Substitutions in a nanobody against a Shewanella DUF1579 protein

The target is a DUF1579 domain-containing protein from Shewanella.

Target sequence: MLNYFKSLILFSAMLFSSMALAEKIALPDFCQALAGSWQGEASRPKGQVKAVQVQGLCSGDRRQLTLSVSEHASHPLSETWWFREGDGEIKLTYFNGVDPDKTLFFTLYREESGFSLLGKGVVQQRPAMIRLSFAPQGDGWLWLQKVQYLDQDDDDYQVYRGIALNPAS

Starting nanobody, numbered sequentially along the chain: QLQLVESGGGLVQPGGSLRLSCEASGFTVEYYDFYWYRQAPGKQRELVAFISDDGDTEYADSVKGRFTISRDNAKNTVYLQMNSLRPEDTAIYYCVTSHFLYLLSLEYWGKGTPVTVSS

In silico complex, binder last:
Amino acid sequence: MLNYFKSLILFSAMLFSSMALAEKIALPDFCQALAGSWQGEASRPKGQVKAVQVQGLCSGDRRQLTLSVSEHASHPLSETWWFREGDGEIKLTYFNGVDPDKTLFFTLYREESGFSLLGKGVVQQRPAMIRLSFAPQGDGWLWLQKVQYLDQDDDDYQVYRGIALNPAS
Amino acid sequence: QLQLVESGGGLVQPGGSLRLSCEASGFTVEYYDFYWYRQAPGKQRELVAFISDDGDTEYADSVKGRFTISRDNAKNTVYLQMNSLRPEDTAIYYCVTSHFLYLLSLEYWGKGTPVTVSS
Repeated sequence: MLNYFKSLILFSAMLFSSMALAEKIALPDFCQALAGSWQGEASRPKGQVKAVQVQGLCSGDRRQLTLSVSEHASHPLSETWWFREGDGEIKLTYFNGVDPDKTLFFTLYREESGFSLLGKGVVQQRPAMIRLSFAPQGDGWLWLQKVQYLDQDDDDYQVYRGIALNPAS
Repeated sequence: QLQLVESGGGLVQPGGSLRLSCEASGFTVEYYDFYWYRQAPGKQRELVAFISDDGDTEYADSVKGRFTISRDNAKNTVYLQMNSLRPEDTAIYYCVTSHFLYLLSLEYWGKGTPVTVSS
């Protein structure tokens, strides 16, 4: 099905076809894919771009992944996303060194060309659906953090932050 | 522990000016966005002004051209210059901050500083 999108005319007209399917999966494939040392840039849609380093550690049984994001090597205000496989869902424990730790729950999906996690949370003190997408980009990943606020009539997700993940040299 | 302390509020006549200050302690403000909110008696809180970690600003329509938000990172302080004040600007003004990038960051609120605009 995706092989038909190699046509230049149809490809330009079919902007991310709705034919993509997402399959609920357990942690191992996502864990292995995000393991490694990454570097790149993080920004909000209208914000200044900041250099980041990201360390992904996948446990030997592939049931735990940590993604540690460091904003500056010499001034690490950093955050760690600790994903653990649970009973039919993915548990996140989140640490940023300033706020109390947070626990959220996600469902993990294999996308046609990547991964996404979908869960409920609180963003800027508002109830929200959170979508974390990881799409292949070059030899790495584009990590988009998207929010749909539940207290307004908005049927689209808004990008809150993007992080480009390039393999570290 | 992260704390915000507002100051500079008071009683002023219509057409007058005030400068609010928000002094941060327990962290450096470099990686933080700042907001001024206000809440009048019997009304919901409303966003008045925003300044990003890199200095970009936004304002509520009701205050554009009259209010200016600014930051001095060396002093860990954010300011709201309020000119041409009107009775409808009467409210408690709150300084608010969150990390500019962290999706799951908490918002931190000051205790507020009262502003009264009346003849």

All structures and binding effects here are computed, not measured.

The first variant is His99Ile + Tyr108Ala, in the nanobody's CDR3 loop. His99 has no steady target contact, while Tyr108 packs against and hydrogen-bonds to target Asp99. The pair, when placed in the starting design, shifts predicted binding unfavorably. No reliable pose emerges, so the lost tyrosine contact is only a plausible cause.

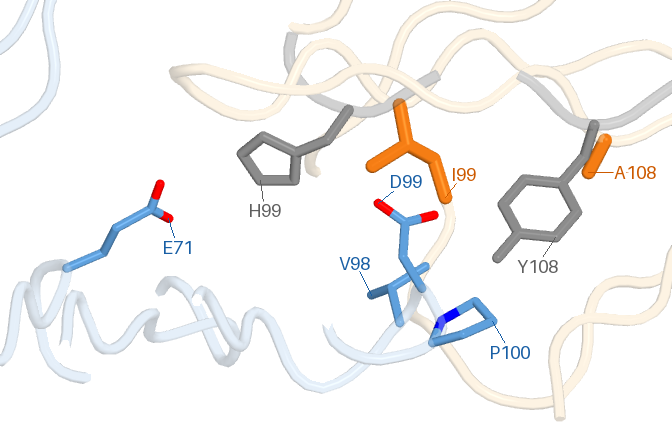
His99Ile + Tyr108Ala near target Glu71, Val98 and Asp99, with old side chains gray, new ones orange and target residues blue. Dashes in these pictures mark polar contacts in a single prediction; the discussion ignores those that don't recur across predictions.

Leu101Ala + Tyr102Leu also alters CDR3. Leu101 touches target Ser43 and Arg161, while Tyr102 lies against target Glu79 and Asn96 and hydrogen-bonds to the Ser78 backbone. Applied to the running best, still the starting design, the pair is predicted to disfavor binding. The pose is uncertain, and either smaller side chain could be responsible.

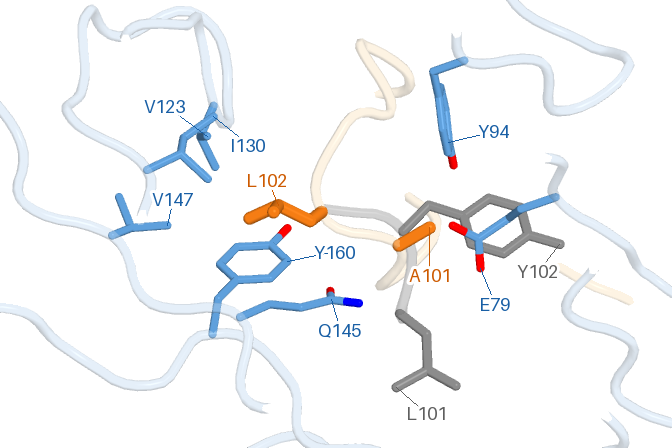
Leu101Ala + Tyr102Leu near target Glu79, Tyr94 and Tyr160.

Asp54Asn neutralizes a CDR2 residue resting on target Gln48. For this substitution, modelled binding is steady, and it is not kept. Asparagine makes the same contact, which apparently needs no charge.

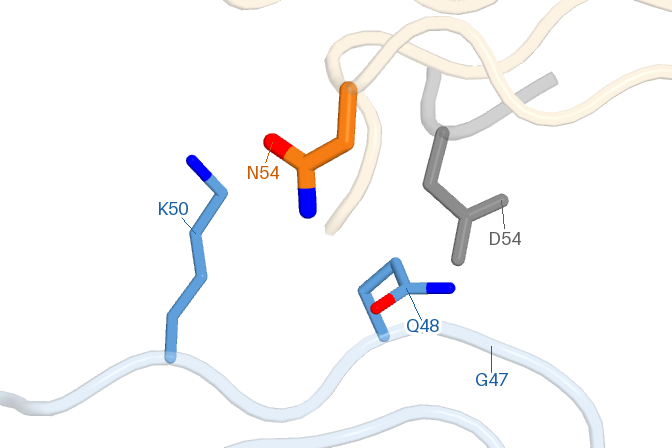
Asp54Asn near target Gln48 and Lys50.

Phe100Ala + Glu107Leu changes two CDR3 residues. Phe100 lies against target Lys50 and hydrogen-bonds through its backbone to target Arg44, while Glu107 touches target Gln124 and Gln125. What this variant does to predicted binding is improve it greatly, and it becomes the running best. Ala100 keeps the backbone bond, and Leu107 keeps both glutamine contacts. Target Arg44 gains a salt bridge with binder Asp53 and packing with binder Leu101, and binder Tyr35 hydrogen-bonds to target Gln124. Removing the ring may let the loops settle closer, but neither substitution can be credited alone.

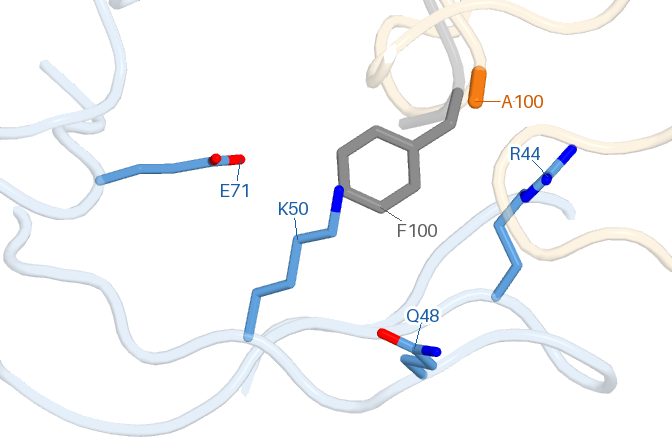
Phe100Ala near target Arg44 and Lys50.

Ser98Lys lengthens a CDR3 residue that only grazes target Gln124. Placed in the running best, it shifts computed binding favorably and is carried forward. The lysine packs against target Gln124 and hydrogen-bonds to target Tyr160, so its reach probably outweighs a contact lost between binder Leu106 and target Lys102.

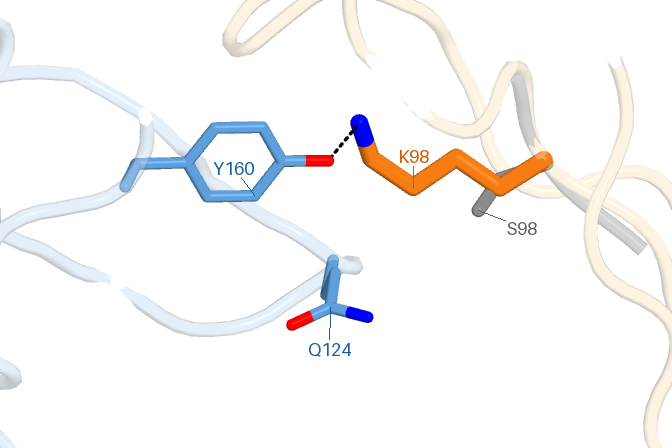
Ser98Lys near target Gln124 and Tyr160.

Leu103Tyr replaces a CDR3 leucine nestled among target Val123, Val147 and Tyr160. Applied to the running best, it strongly disfavors modelled binding. The tyrosine lies instead against target Trp81, Tyr94, Leu132 and Gln145, while binder Lys98 loses both its contacts and approaches the like charge of target Arg44. The larger, more polar ring seems to fit the leucine's site poorly, displacing the loop.

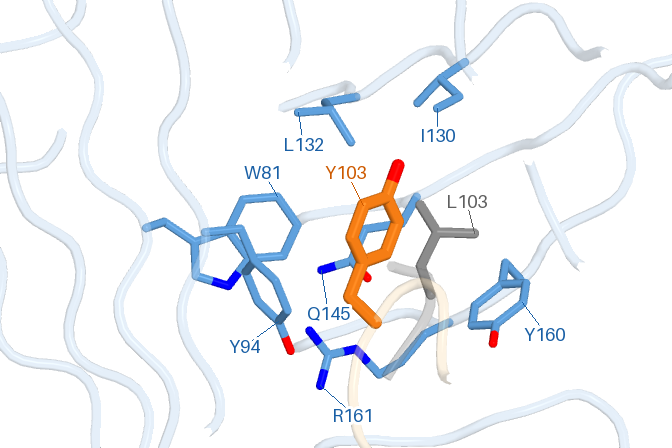
Leu103Tyr near target Trp81, Tyr94, Leu132 and Gln145.

Tyr102Lys exchanges the CDR3 ring lying on target Glu79 and Asn96 for a flexible cation. For this variant, predicted binding is lower. The lysine touches Glu79 without forming a salt bridge and loses Asn96, suggesting that breadth matters more here than complementary charge.

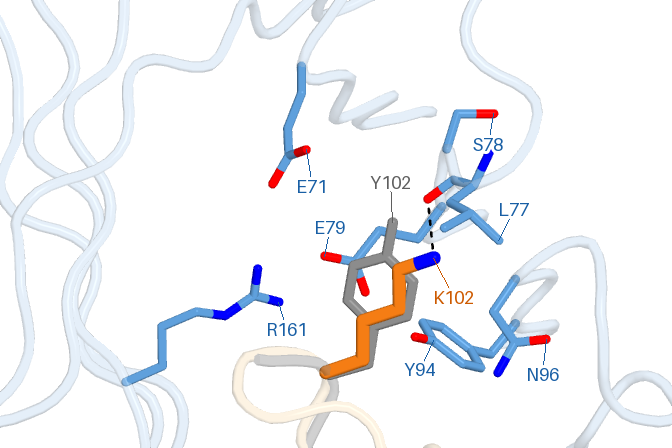
Tyr102Lys near target Glu79 and Asn96.

Val29Ser alters a CDR1 residue with no lasting target contact. What it does to computed binding is essentially nothing, and valine stays. Serine also finds no partner, which probably explains the indifference.

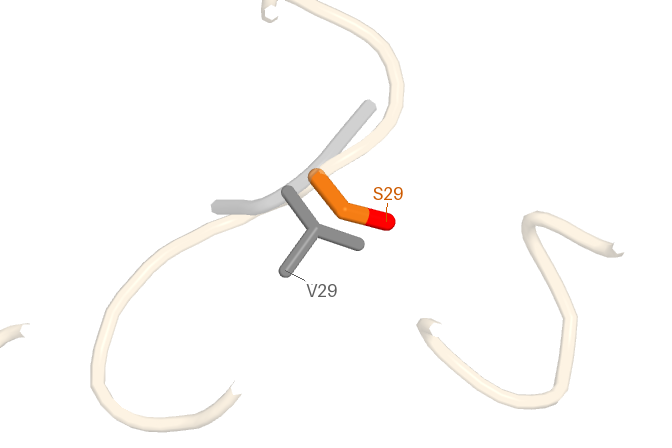
Val29Ser, with no target residue close enough to draw.

Ser52Asp adds a charge to CDR2, where serine brushes target Arg44. Placed in the running best, it leaves predicted binding about where it was and is not retained. The aspartate only skims target Arg44 and Lys46, perhaps too loosely to help, and a new salt bridge from binder Asp54 to target Lys50 brings no evident gain.

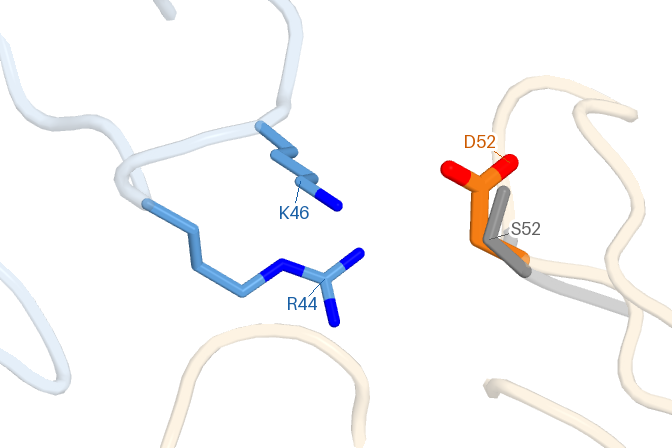
Ser52Asp near target Arg44 and Lys46.

His99Leu replaces a CDR3 histidine that now lightly touches target Glu71 and Tyr160. Applied to the running best, it favors modelled binding and is adopted. Leucine packs against target Leu77 and Val98, and binder Asp54 pairs with target Lys50. The added nonpolar contact likely outweighs the loss of backbone bonds from binder Ala100 and Leu104, and of packing between binder Leu101 and target Arg161.

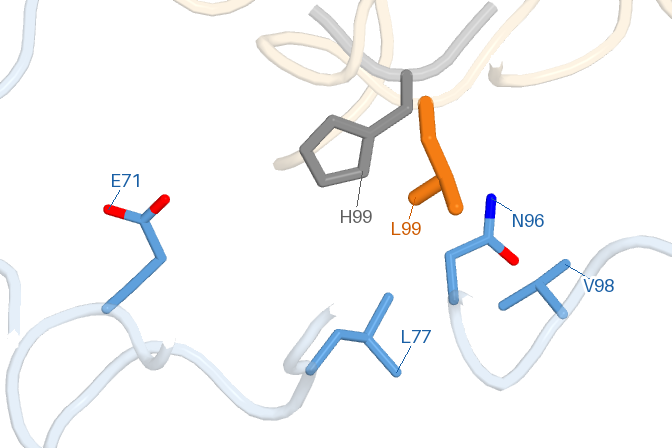
His99Leu near target Leu77 and Val98.

Lys98Thr + Leu101Trp changes the CDR3 lysine that engages target Gln124 and Tyr160, and the leucine now against target Arg44 and Lys50. For this pair, predicted binding is much lower. The nanobody shifts its pose: Thr98 scarcely reaches target Arg161, Trp101 meets target Lys50 and Glu79, and binder Asp53 nears the like charge of target Glu71. Lost reach, added bulk or both may be responsible.

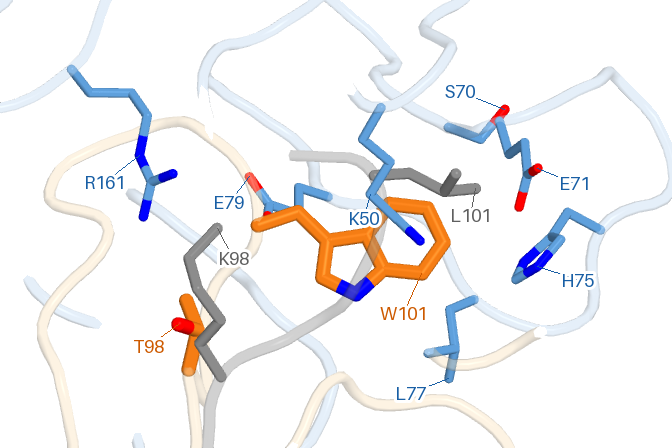
Lys98Thr + Leu101Trp near target Lys50, Glu79 and Arg161, with the old binder laid onto the new pose.

Tyr102Thr shortens the CDR3 tyrosine, which now touches target Glu79, Asn96 and Arg161 and hydrogen-bonds to the Leu77 backbone. Its computed effect, relative to the running best, is to reduce binding. Threonine keeps only Glu79 and adds a backbone bond to target Tyr160. Like lysine, it seems unable to cover the surface the ring spans.

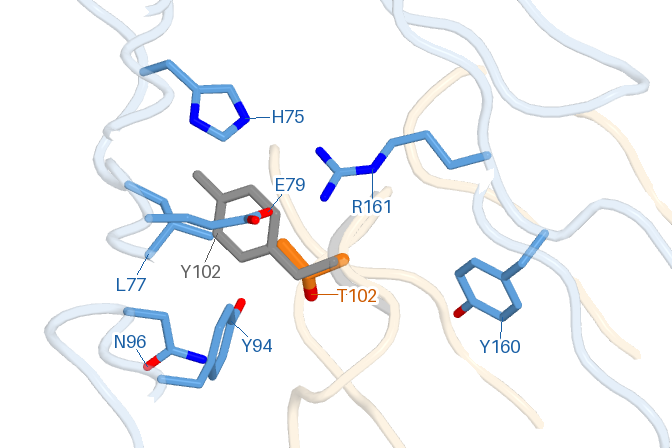
Tyr102Thr near target Leu77, Glu79, Asn96 and Tyr160.

Leu103Asn + Ser105Gly alters the CDR3 leucine among target Val123, Val147 and Tyr160, and a serine in faint contact with target Asn96 and Asp99. Placed in the running best, the pair shifts predicted binding very unfavorably. No dependable pose results. A polar amide in a hydrophobic site is a likely cost, though glycine may also loosen the loop.

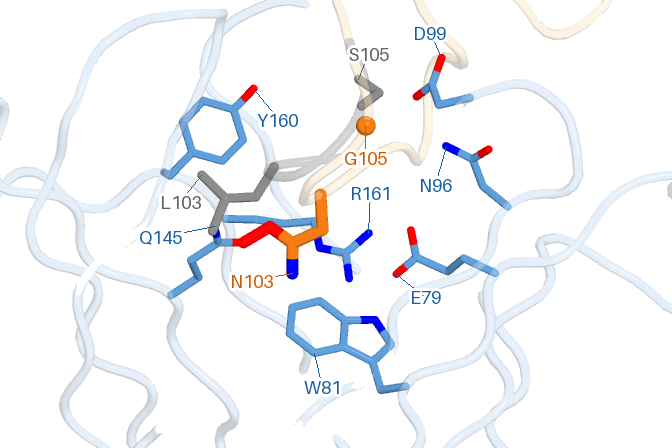
Leu103Asn + Ser105Gly near target Asn96, Asp99 and Tyr160.

Leu106Asn changes a CDR3 residue that meets target Asp99 through packing and a backbone hydrogen bond. Applied to the running best, it is predicted to be binding-neutral, and leucine stays. Asparagine preserves both contacts, which may explain the tolerance. It and the binder's Leu104 backbone gain bonds to target Lys102, while binder Tyr35 loses its bond to target Gln124.

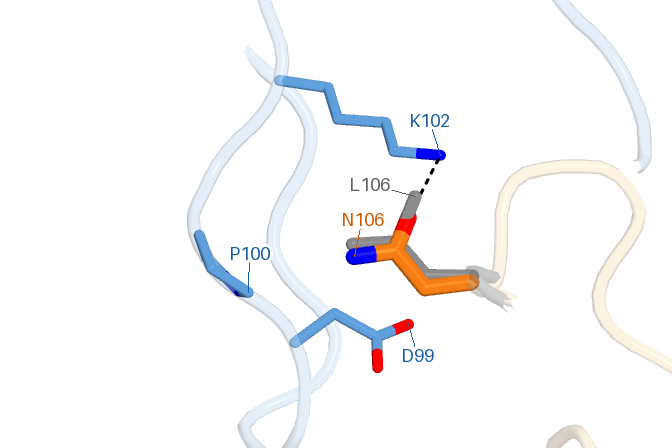
Leu106Asn near target Asp99 and Lys102.

Ala100Ser adds a hydroxyl to a CDR3 residue that now just grazes target Arg44. For this substitution, modelled binding is far lower. The serine backbone hydrogen-bonds to Arg44, while binder Leu103 loses target Val147. These small changes do not explain so large a drop.

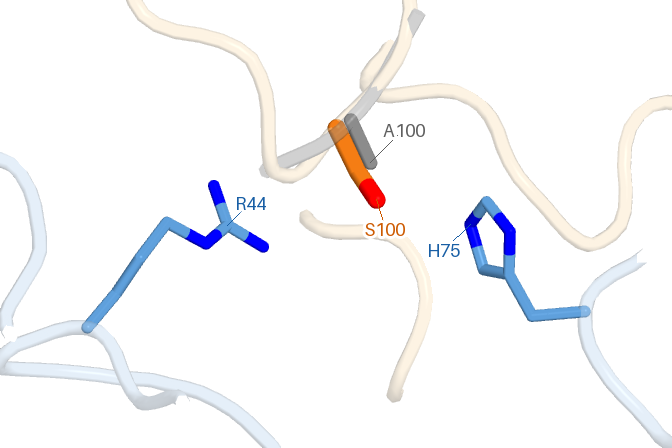
Ala100Ser near target Arg44 and His75.

The best design overall carries Ser98Lys + His99Leu + Phe100Ala + Glu107Leu. It has a confidently modelled interface and is predicted to bind far better than the start.

Final sequence: QLQLVESGGGLVQPGGSLRLSCEASGFTVEYYDFYWYRQAPGKQRELVAFISDDGDTEYADSVKGRFTISRDNAKNTVYLQMNSLRPEDTAIYYCVTKLALYLLSLLYWGKGTPVTVSS

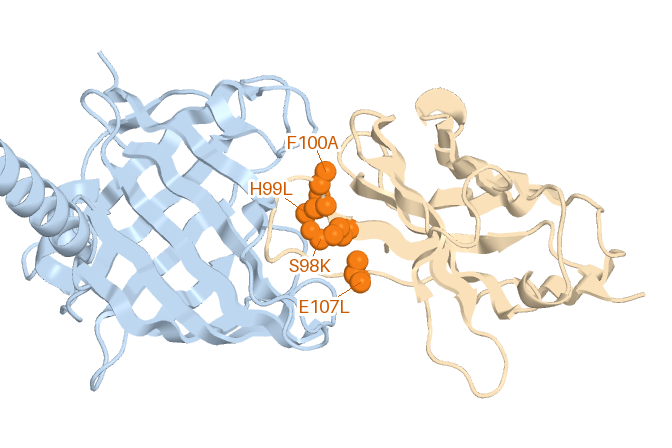
The final complex, with the target pale blue, the binder pale orange and side chains that differ from the start as orange spheres.

The predictions favor an interface carried mainly by CDR3. Leucines suit the target's nonpolar patches: binder position 99 against Leu77 and Val98, 103 among Val123, Val147 and Tyr160, and 104, never varied, against Trp81 and Tyr94. They also favor lysine at binder position 98, reaching target Tyr160, and tyrosine at 102, spanning target Glu79 and Asn96. Alanine is the best residue tried at 100, while support for binder Leu101, Leu107 and Tyr108 comes only from paired substitutions. Around this core, binder Asp33 and Asp53 pair with target Arg44, and Asp53 also with target Lys50.

Binder positions 29, 52, 54 and 106 tolerate the substitutions tried. The predictions argue against tyrosine at 103, serine at 100 and loss of the ring at 102, and, less certainly, against asparagine at 103 or tryptophan at 101.